# Fitting a Helical Minibinder to the Ferric Uptake Regulation Protein

A tyrosine near the start of a short helix marks this site on the ferric uptake regulation protein, with a proline and a second tyrosine on a neighbouring helix. A 72-residue minibinder lies across them. All structures and binding effects described here are computed, not measured.

Target sequence: MAARATLTKNQQKVLEKLEAATGPLSAYTLLDQLRDEGFRAPLQVYRALESLMKDGFVHRLESLNAFVACSEPHDHSHHNHRMTAFAICDTCGQVTEISDETIGKRLDDWVGSTGFVAKKAVIEFRGTCAKCAAIAA

Starting binder: SAARRRAIREQARENAEDLMEMLEGADSLSLIKMIYNFYLEMMEKFVKDMEELKPYGRRIERRIREAERREQ

A model of the two together, with the target as the first chain:
Amino acid sequence: MAARATLTKNQQKVLEKLEAATGPLSAYTLLDQLRDEGFRAPLQVYRALESLMKDGFVHRLESLNAFVACSEPHDHSHHNHRMTAFAICDTCGQVTEISDETIGKRLDDWVGSTGFVAKKAVIEFRGTCAKCAAIAA
Amino acid sequence: SAARRRAIREQARENAEDLMEMLEGADSLSLIKMIYNFYLEMMEKFVKDMEELKPYGRRIERRIREAERREQ
């Protein structure tokens, strides 16, 4: 709550749209949906998104060039070296955030054993969620 | 509706001009690619038949090629 209270008006509006969405939203879609909220130019959306991502409220889905609200935003305000992965349903747009210290540590150890110094990891699964798979069957 | 389609096309023209202003100040391949992704979505999902906006795409593509050459 306190970290969210420091957000600017534009940042709050973008975050609220992402929280209300049923799936990830692109910067273009955010601008379109926020037109009546004082957003007029793409730069306004990108500036808000950059701040929200820096502060851990929003994640970018690299495979979709779209954005999702973080399911545990307060944990990310005190960021540590956790791995975060995403499972994205291509049918309904549902995104499940997966965060696990054990898997993250094993990946860090594995990469580190090669001498590579990793600064970022992106893990995204594309597929069909259980709900959509059951409907298709 | 015709009115909604007209409004979308007018907004697309404004967005394209704003993207060109951002492109002029852009100094990284990453930012230029983000500008391009916005443009592509605008053209594909909402205004794909606007011929007048295609030159903007070509300008962005040229800037990407130039930035890629610098990083080689």

The binder's first helix rests D18 and L19 on target P42, and M22 on target L43. From its second helix, M34 meets target Y46, N37 hydrogen-bonds to target N65, and F38 touches A27, Y28, L31, P42 and Y46. Binder E41, M42 and F46 gather around target Y28.

Each variant is built from, and compared with, the best design so far: the incumbent.

## L to V at position 19, M to W at 34, M to Q at 42, F to H at 46

Judged against the starting design, these replacements confer diminished predicted binding. No reliable pose emerges. The original side chains cover target P42, Y46 and Y28, and with all three patches altered, no single replacement can be blamed.

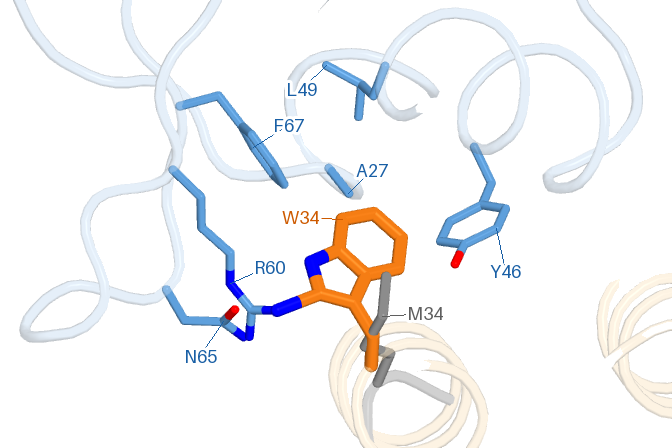
M to W at position 34 near target Y46 and F67, with the old side chain gray, the new one orange and target residues blue. The close-ups each come from a single predicted structure, whose polar contacts are dashed; the description keeps to bonds found in a majority of the models.

## E to I at position 41

With isoleucine introduced, predicted affinity falls. Binder E41 hydrogen-bonds to target S26 and leans on Y28. Isoleucine cannot make that bond, a plausible cost, although its own placement is uncertain.

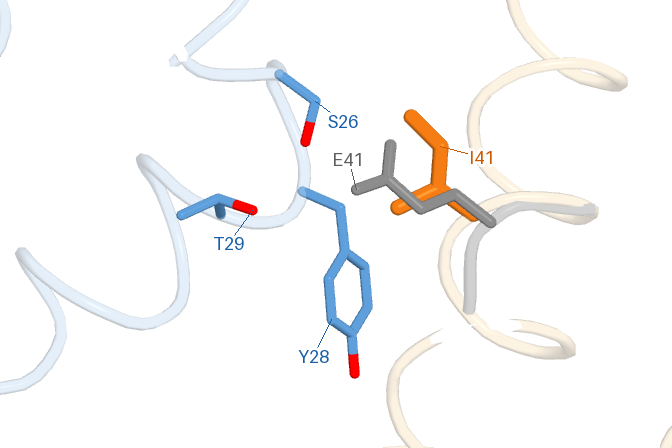
E to I at position 41 near target S26 and Y28, overlaid on the earlier pose.

## L to K at position 31

Introduced into this binder, lysine is a predicted improvement for binding. Neither side chain keeps a steady hold on the target, so the contacts do not explain the gain. K31 joins the incumbent.

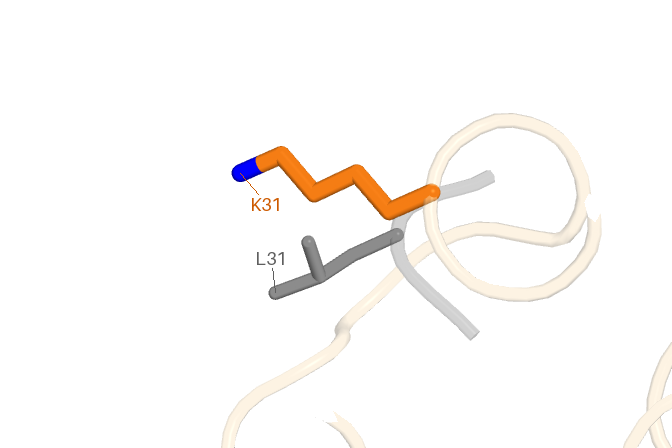
L to K at position 31, with no target residue near enough to draw.

## E to K at position 41

With lysine in place, predicted binding falls sharply. The model finds no dependable pose. Lysine reverses the charge and cannot accept a hydrogen bond from target S26, which may be why it substitutes poorly.

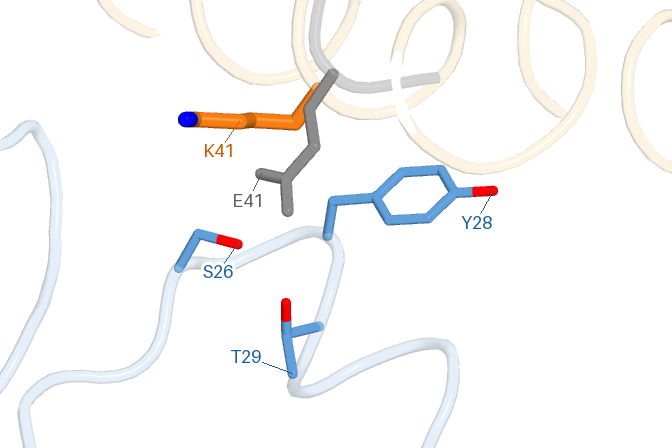
E to K at position 41 near target S26 and Y28, overlaid on the earlier pose.

## M to F at position 34, E to F at 41, M to F at 42, K to I at 45

This variant is predicted to leave the binder far less able to bind. Its docking is unresolved. Binder M34 meets target Y46, while the other three original residues touch Y28. Adding three rings at once may crowd the interface, but the effects cannot be separated.

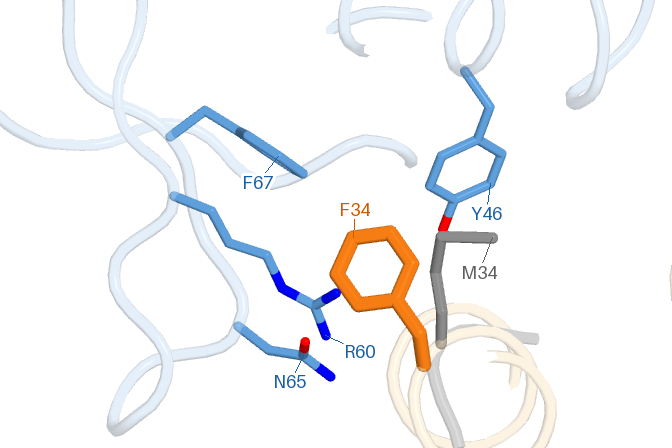
M to F at position 34 near target Y46 and F67, overlaid on the earlier pose.

## M to V at position 34

The computed verdict on valine is an impaired binder. Methionine lies against target Y46, with a backbone hydrogen bond to it. The variant has no trustworthy pose, but short, branched valine probably reaches less far, and it is less suited to a helix.

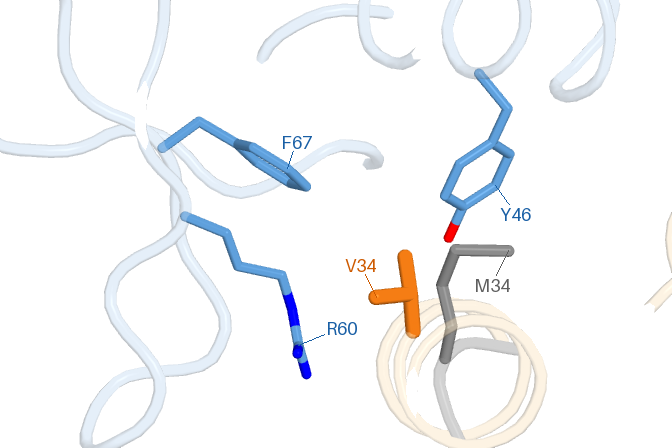
M to V at position 34 near target Y46, R60 and F67.

## N to H at position 15

Judged against the incumbent, histidine confers improved predicted binding. Asparagine only grazes target L31, R40 and P42, whereas histidine settles against L31. A flat ring plausibly covers that nonpolar side chain better than a small amide does. H15 is carried forward.

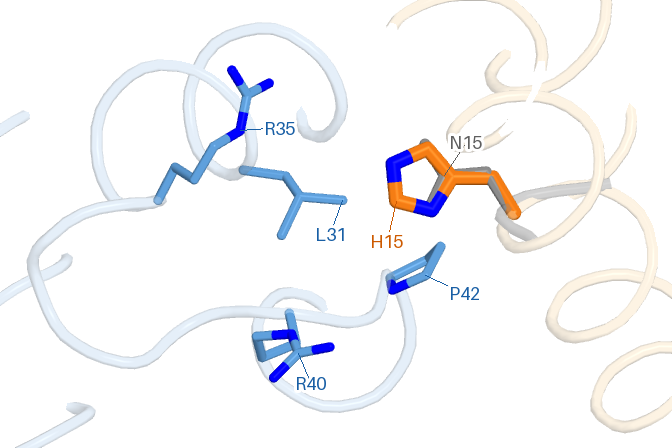
N to H at position 15 near target L31, R40 and P42.

## M to I at position 42

With isoleucine introduced, computed affinity drops steeply. Binder M42 rests on target Y28, and the variant cannot be placed with confidence. Both residues are hydrophobic and similar in size, so methionine's flexible, unbranched shape may be what suits the ring.

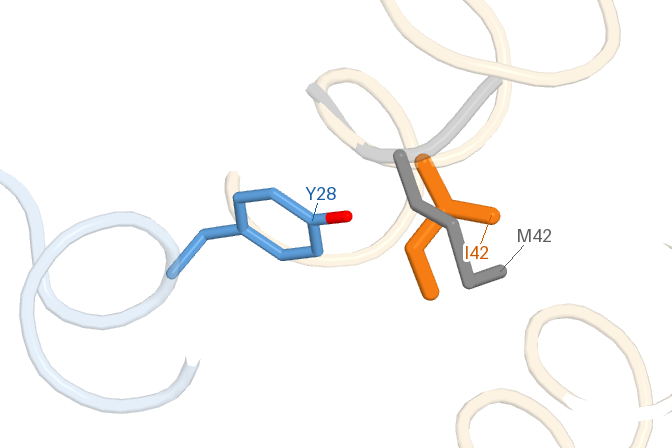
M to I at position 42 beside target Y28.

## F to L at position 38

Leucine is a major predicted setback for binding. Binder F38 sits centrally among target A27, Y28, L31, P42 and Y46. With leucine no convincing pose remains, suggesting that a smaller, nonaromatic side chain cannot fill this space.

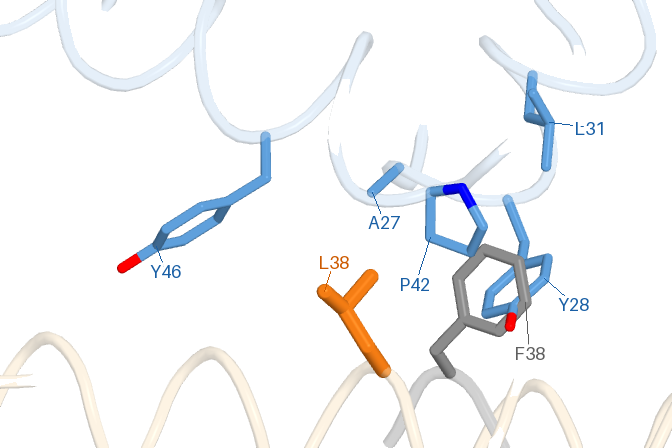
F to L at position 38 among target A27, Y28, L31, P42 and Y46.

## Q to L at position 11, D to E at 18, L to V at 19, M to G at 34

With these replacements in place, modelled binding falls heavily. In the incumbent, Q11 hydrogen-bonds to target R35, D18 and L19 touch P42, and M34 covers Y46. Leucine cannot keep the hydrogen bond, and glycine removes a side chain and tends to loosen helices. Any of the four may contribute, and the pose is undetermined.

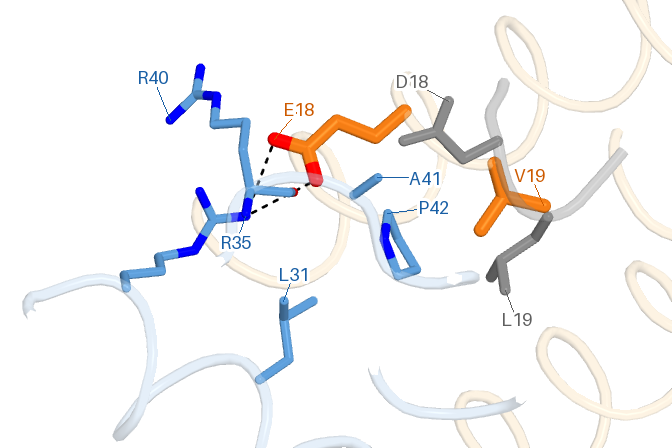
D to E at position 18 and L to V at 19 near target R40, A41 and P42.

## E to M at position 41

The methionine variant is expected to be much less able to bind, and it gives no secure pose. Like isoleucine and lysine, methionine seems to give up glutamate's bond to target S26 without supplying enough in return.

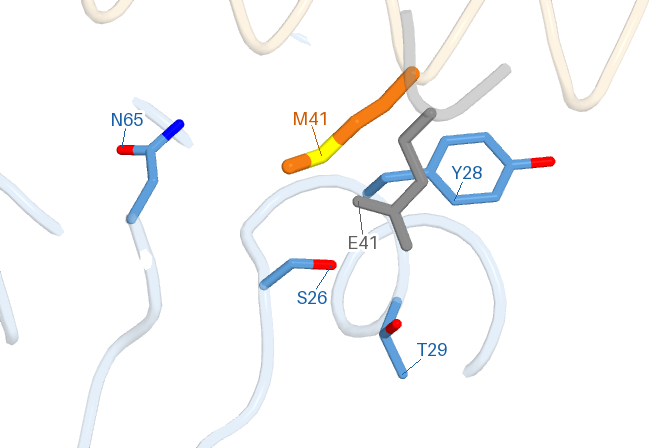
E to M at position 41 near target S26, Y28 and N65.

## M to W at position 34

The predicted verdict on tryptophan alone is a greatly improved binder. The backbone hydrogen bond to target Y46 disappears, but the broad indole touches A27, P42 and V45 as well as Y46, apparently filling a nonpolar hollow between the two target helices. Binder K31 also comes to rest on Y46.

W34 enters the incumbent. The same replacement belonged to the first variant, which shows how companions can mask a useful change.

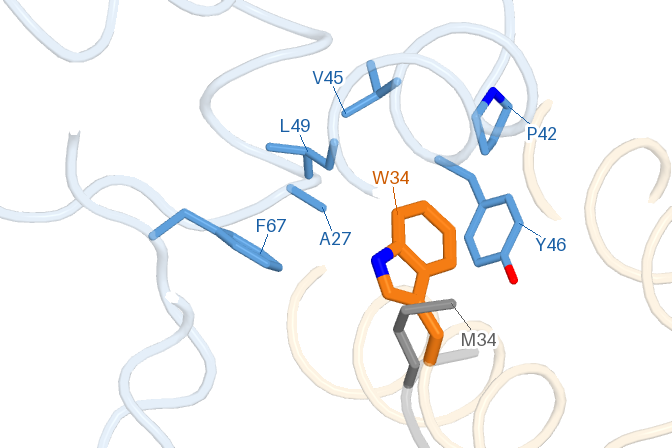
M to W at position 34 among target A27, P42, V45 and Y46.

## R to E at position 5, D to Q at 18, S to D at 30, W to M at 34

Against the incumbent, this set confers greatly diminished predicted binding. Position 5 stays out of steady contact, and Q18 touches target A41 as well as P42. Binder D30 forms a salt bridge with target K120 but approaches the like charge of E62.

M34 regains its backbone bond to Y46 and touches R60, yet loses A27, P42 and V45. Binder K31 leaves Y46, while H15 gains P42 and F38 gains Y46. Given the preceding variant, removing tryptophan is the likeliest cause of the decline.

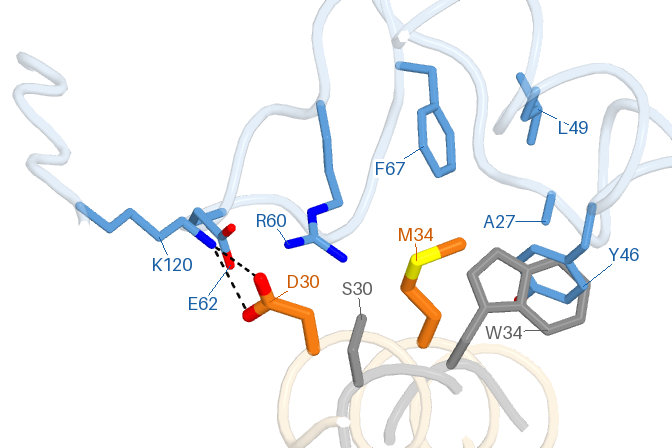
W to M at position 34 and S to D at 30, with target Y46, R60, E62 and K120.

## S to D at position 30

With only aspartate introduced, predicted affinity holds about steady. Neither residue makes lasting target contact here, so the salt bridge seen before seems to depend on the other replacements. The incumbent keeps S30.

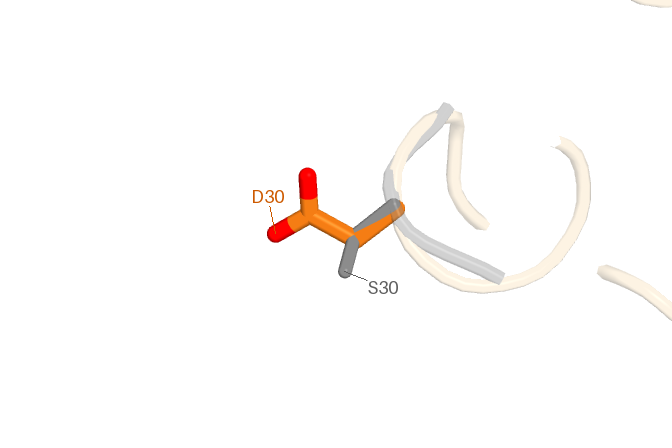
S to D at position 30, with no target residue within drawing range.

## Q to M at position 11, D to N at 18, K to T at 31, F to M at 38

Together, these replacements are a severe predicted setback, leaving no credible pose. The incumbent's Q11 only brushes target D32 and R35, while D18 touches P42 and K31 touches Y46. Losing the central F38 ring is a reasonable suspect, given the leucine result, but is not isolated here.

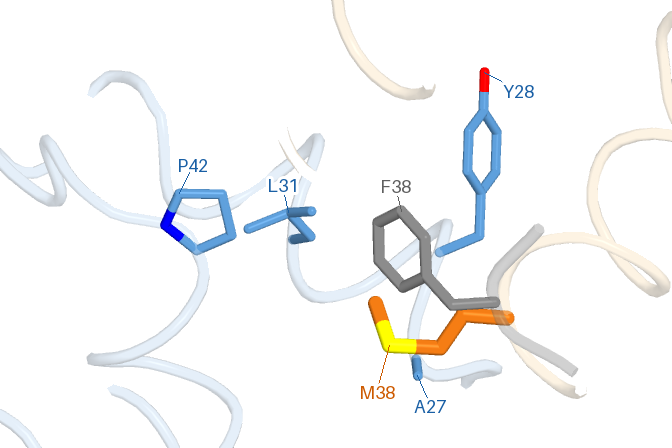
F to M at position 38 among target A27, Y28, L31 and P42.

## H to W at position 15, K to R at 33, E to F at 41, F to N at 46

With these four in place, predicted binding rises. Where histidine touched target L31, W15 spans Y28, L31, D32 and P42 and hydrogen-bonds to the backbone of R40. Binder F41 trades the S26 hydrogen bond for packing against S26, Y28 and N65. N46 largely gives up contact with Y28, and position 33 remains without a steady partner.

The wider aromatic coverage may outweigh the losses, but no replacement earns individual credit. All four are carried forward.

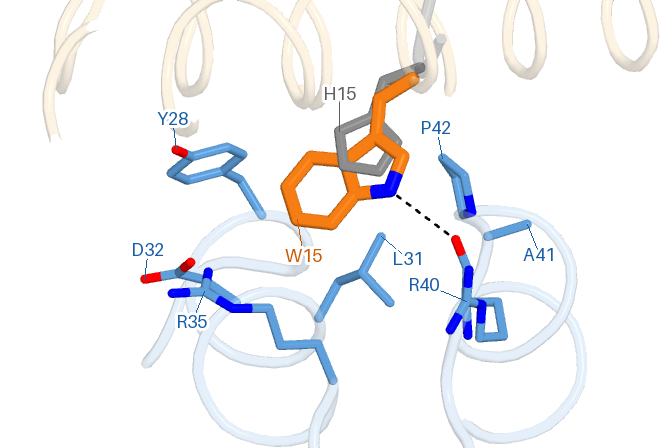
H to W at position 15 among target Y28, L31, D32, R40 and P42.

## L to Y at position 19

The tyrosine variant is predicted to be far less able to bind. Binder L19 fits against target P42, and tyrosine yields no well-defined pose. Its longer, rigid ring may find too little room there.

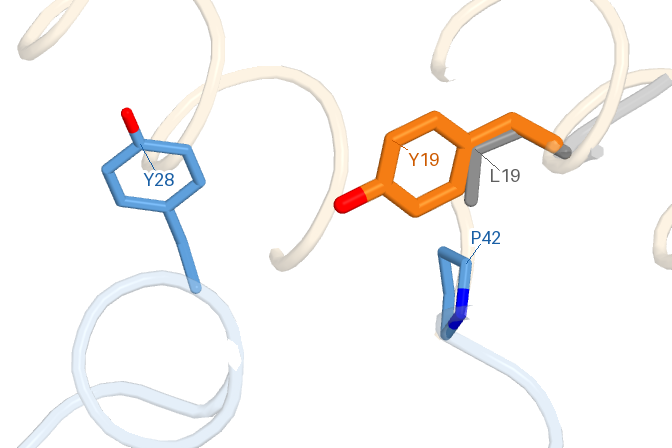
L to Y at position 19 near target Y28 and P42, overlaid on the earlier pose.

## What the target asks of a binder

The best design carries W15, K31, R33, W34, F41 and N46. Its predicted binding is far better than that of the start, and its interface is modelled with confidence.

Final binder: SAARRRAIREQAREWAEDLMEMLEGADSLSKIRWIYNFYLFMMEKNVKDMEELKPYGRRIERRIREAERREQ

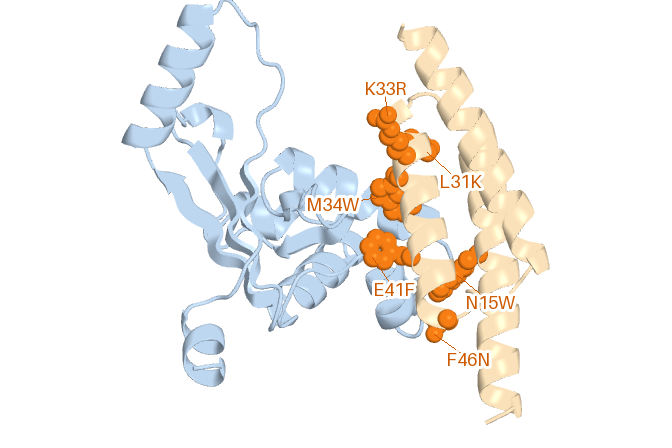
The final complex, with the target pale blue, the binder pale orange and side chains that differ from the start as orange spheres.

The predictions favor an aromatic core over target A27, Y28, P42 and Y46. Tryptophan at binder position 34 and phenylalanine at 38 have the clearest support. Position 15 favors a ring against target L31: histidine helps alone, and tryptophan reaches further as part of a group.

Around this core, the predictions favor leucine at binder position 19 against P42, flexible methionine at 42 against Y28, and lysine at 31 beside Y46. Position 41 suits glutamate bonded to S26, or phenylalanine in the final combination. Binder D18, M22, N37 and K45 complete the interface, though none is tested alone.

The models argue against smaller side chains at 34 and 38, tyrosine at 19, isoleucine at 42, and isoleucine, lysine or methionine at 41. They favor nonpolar side chains shaped to each patch, with extra bulk only where there appears to be room for it.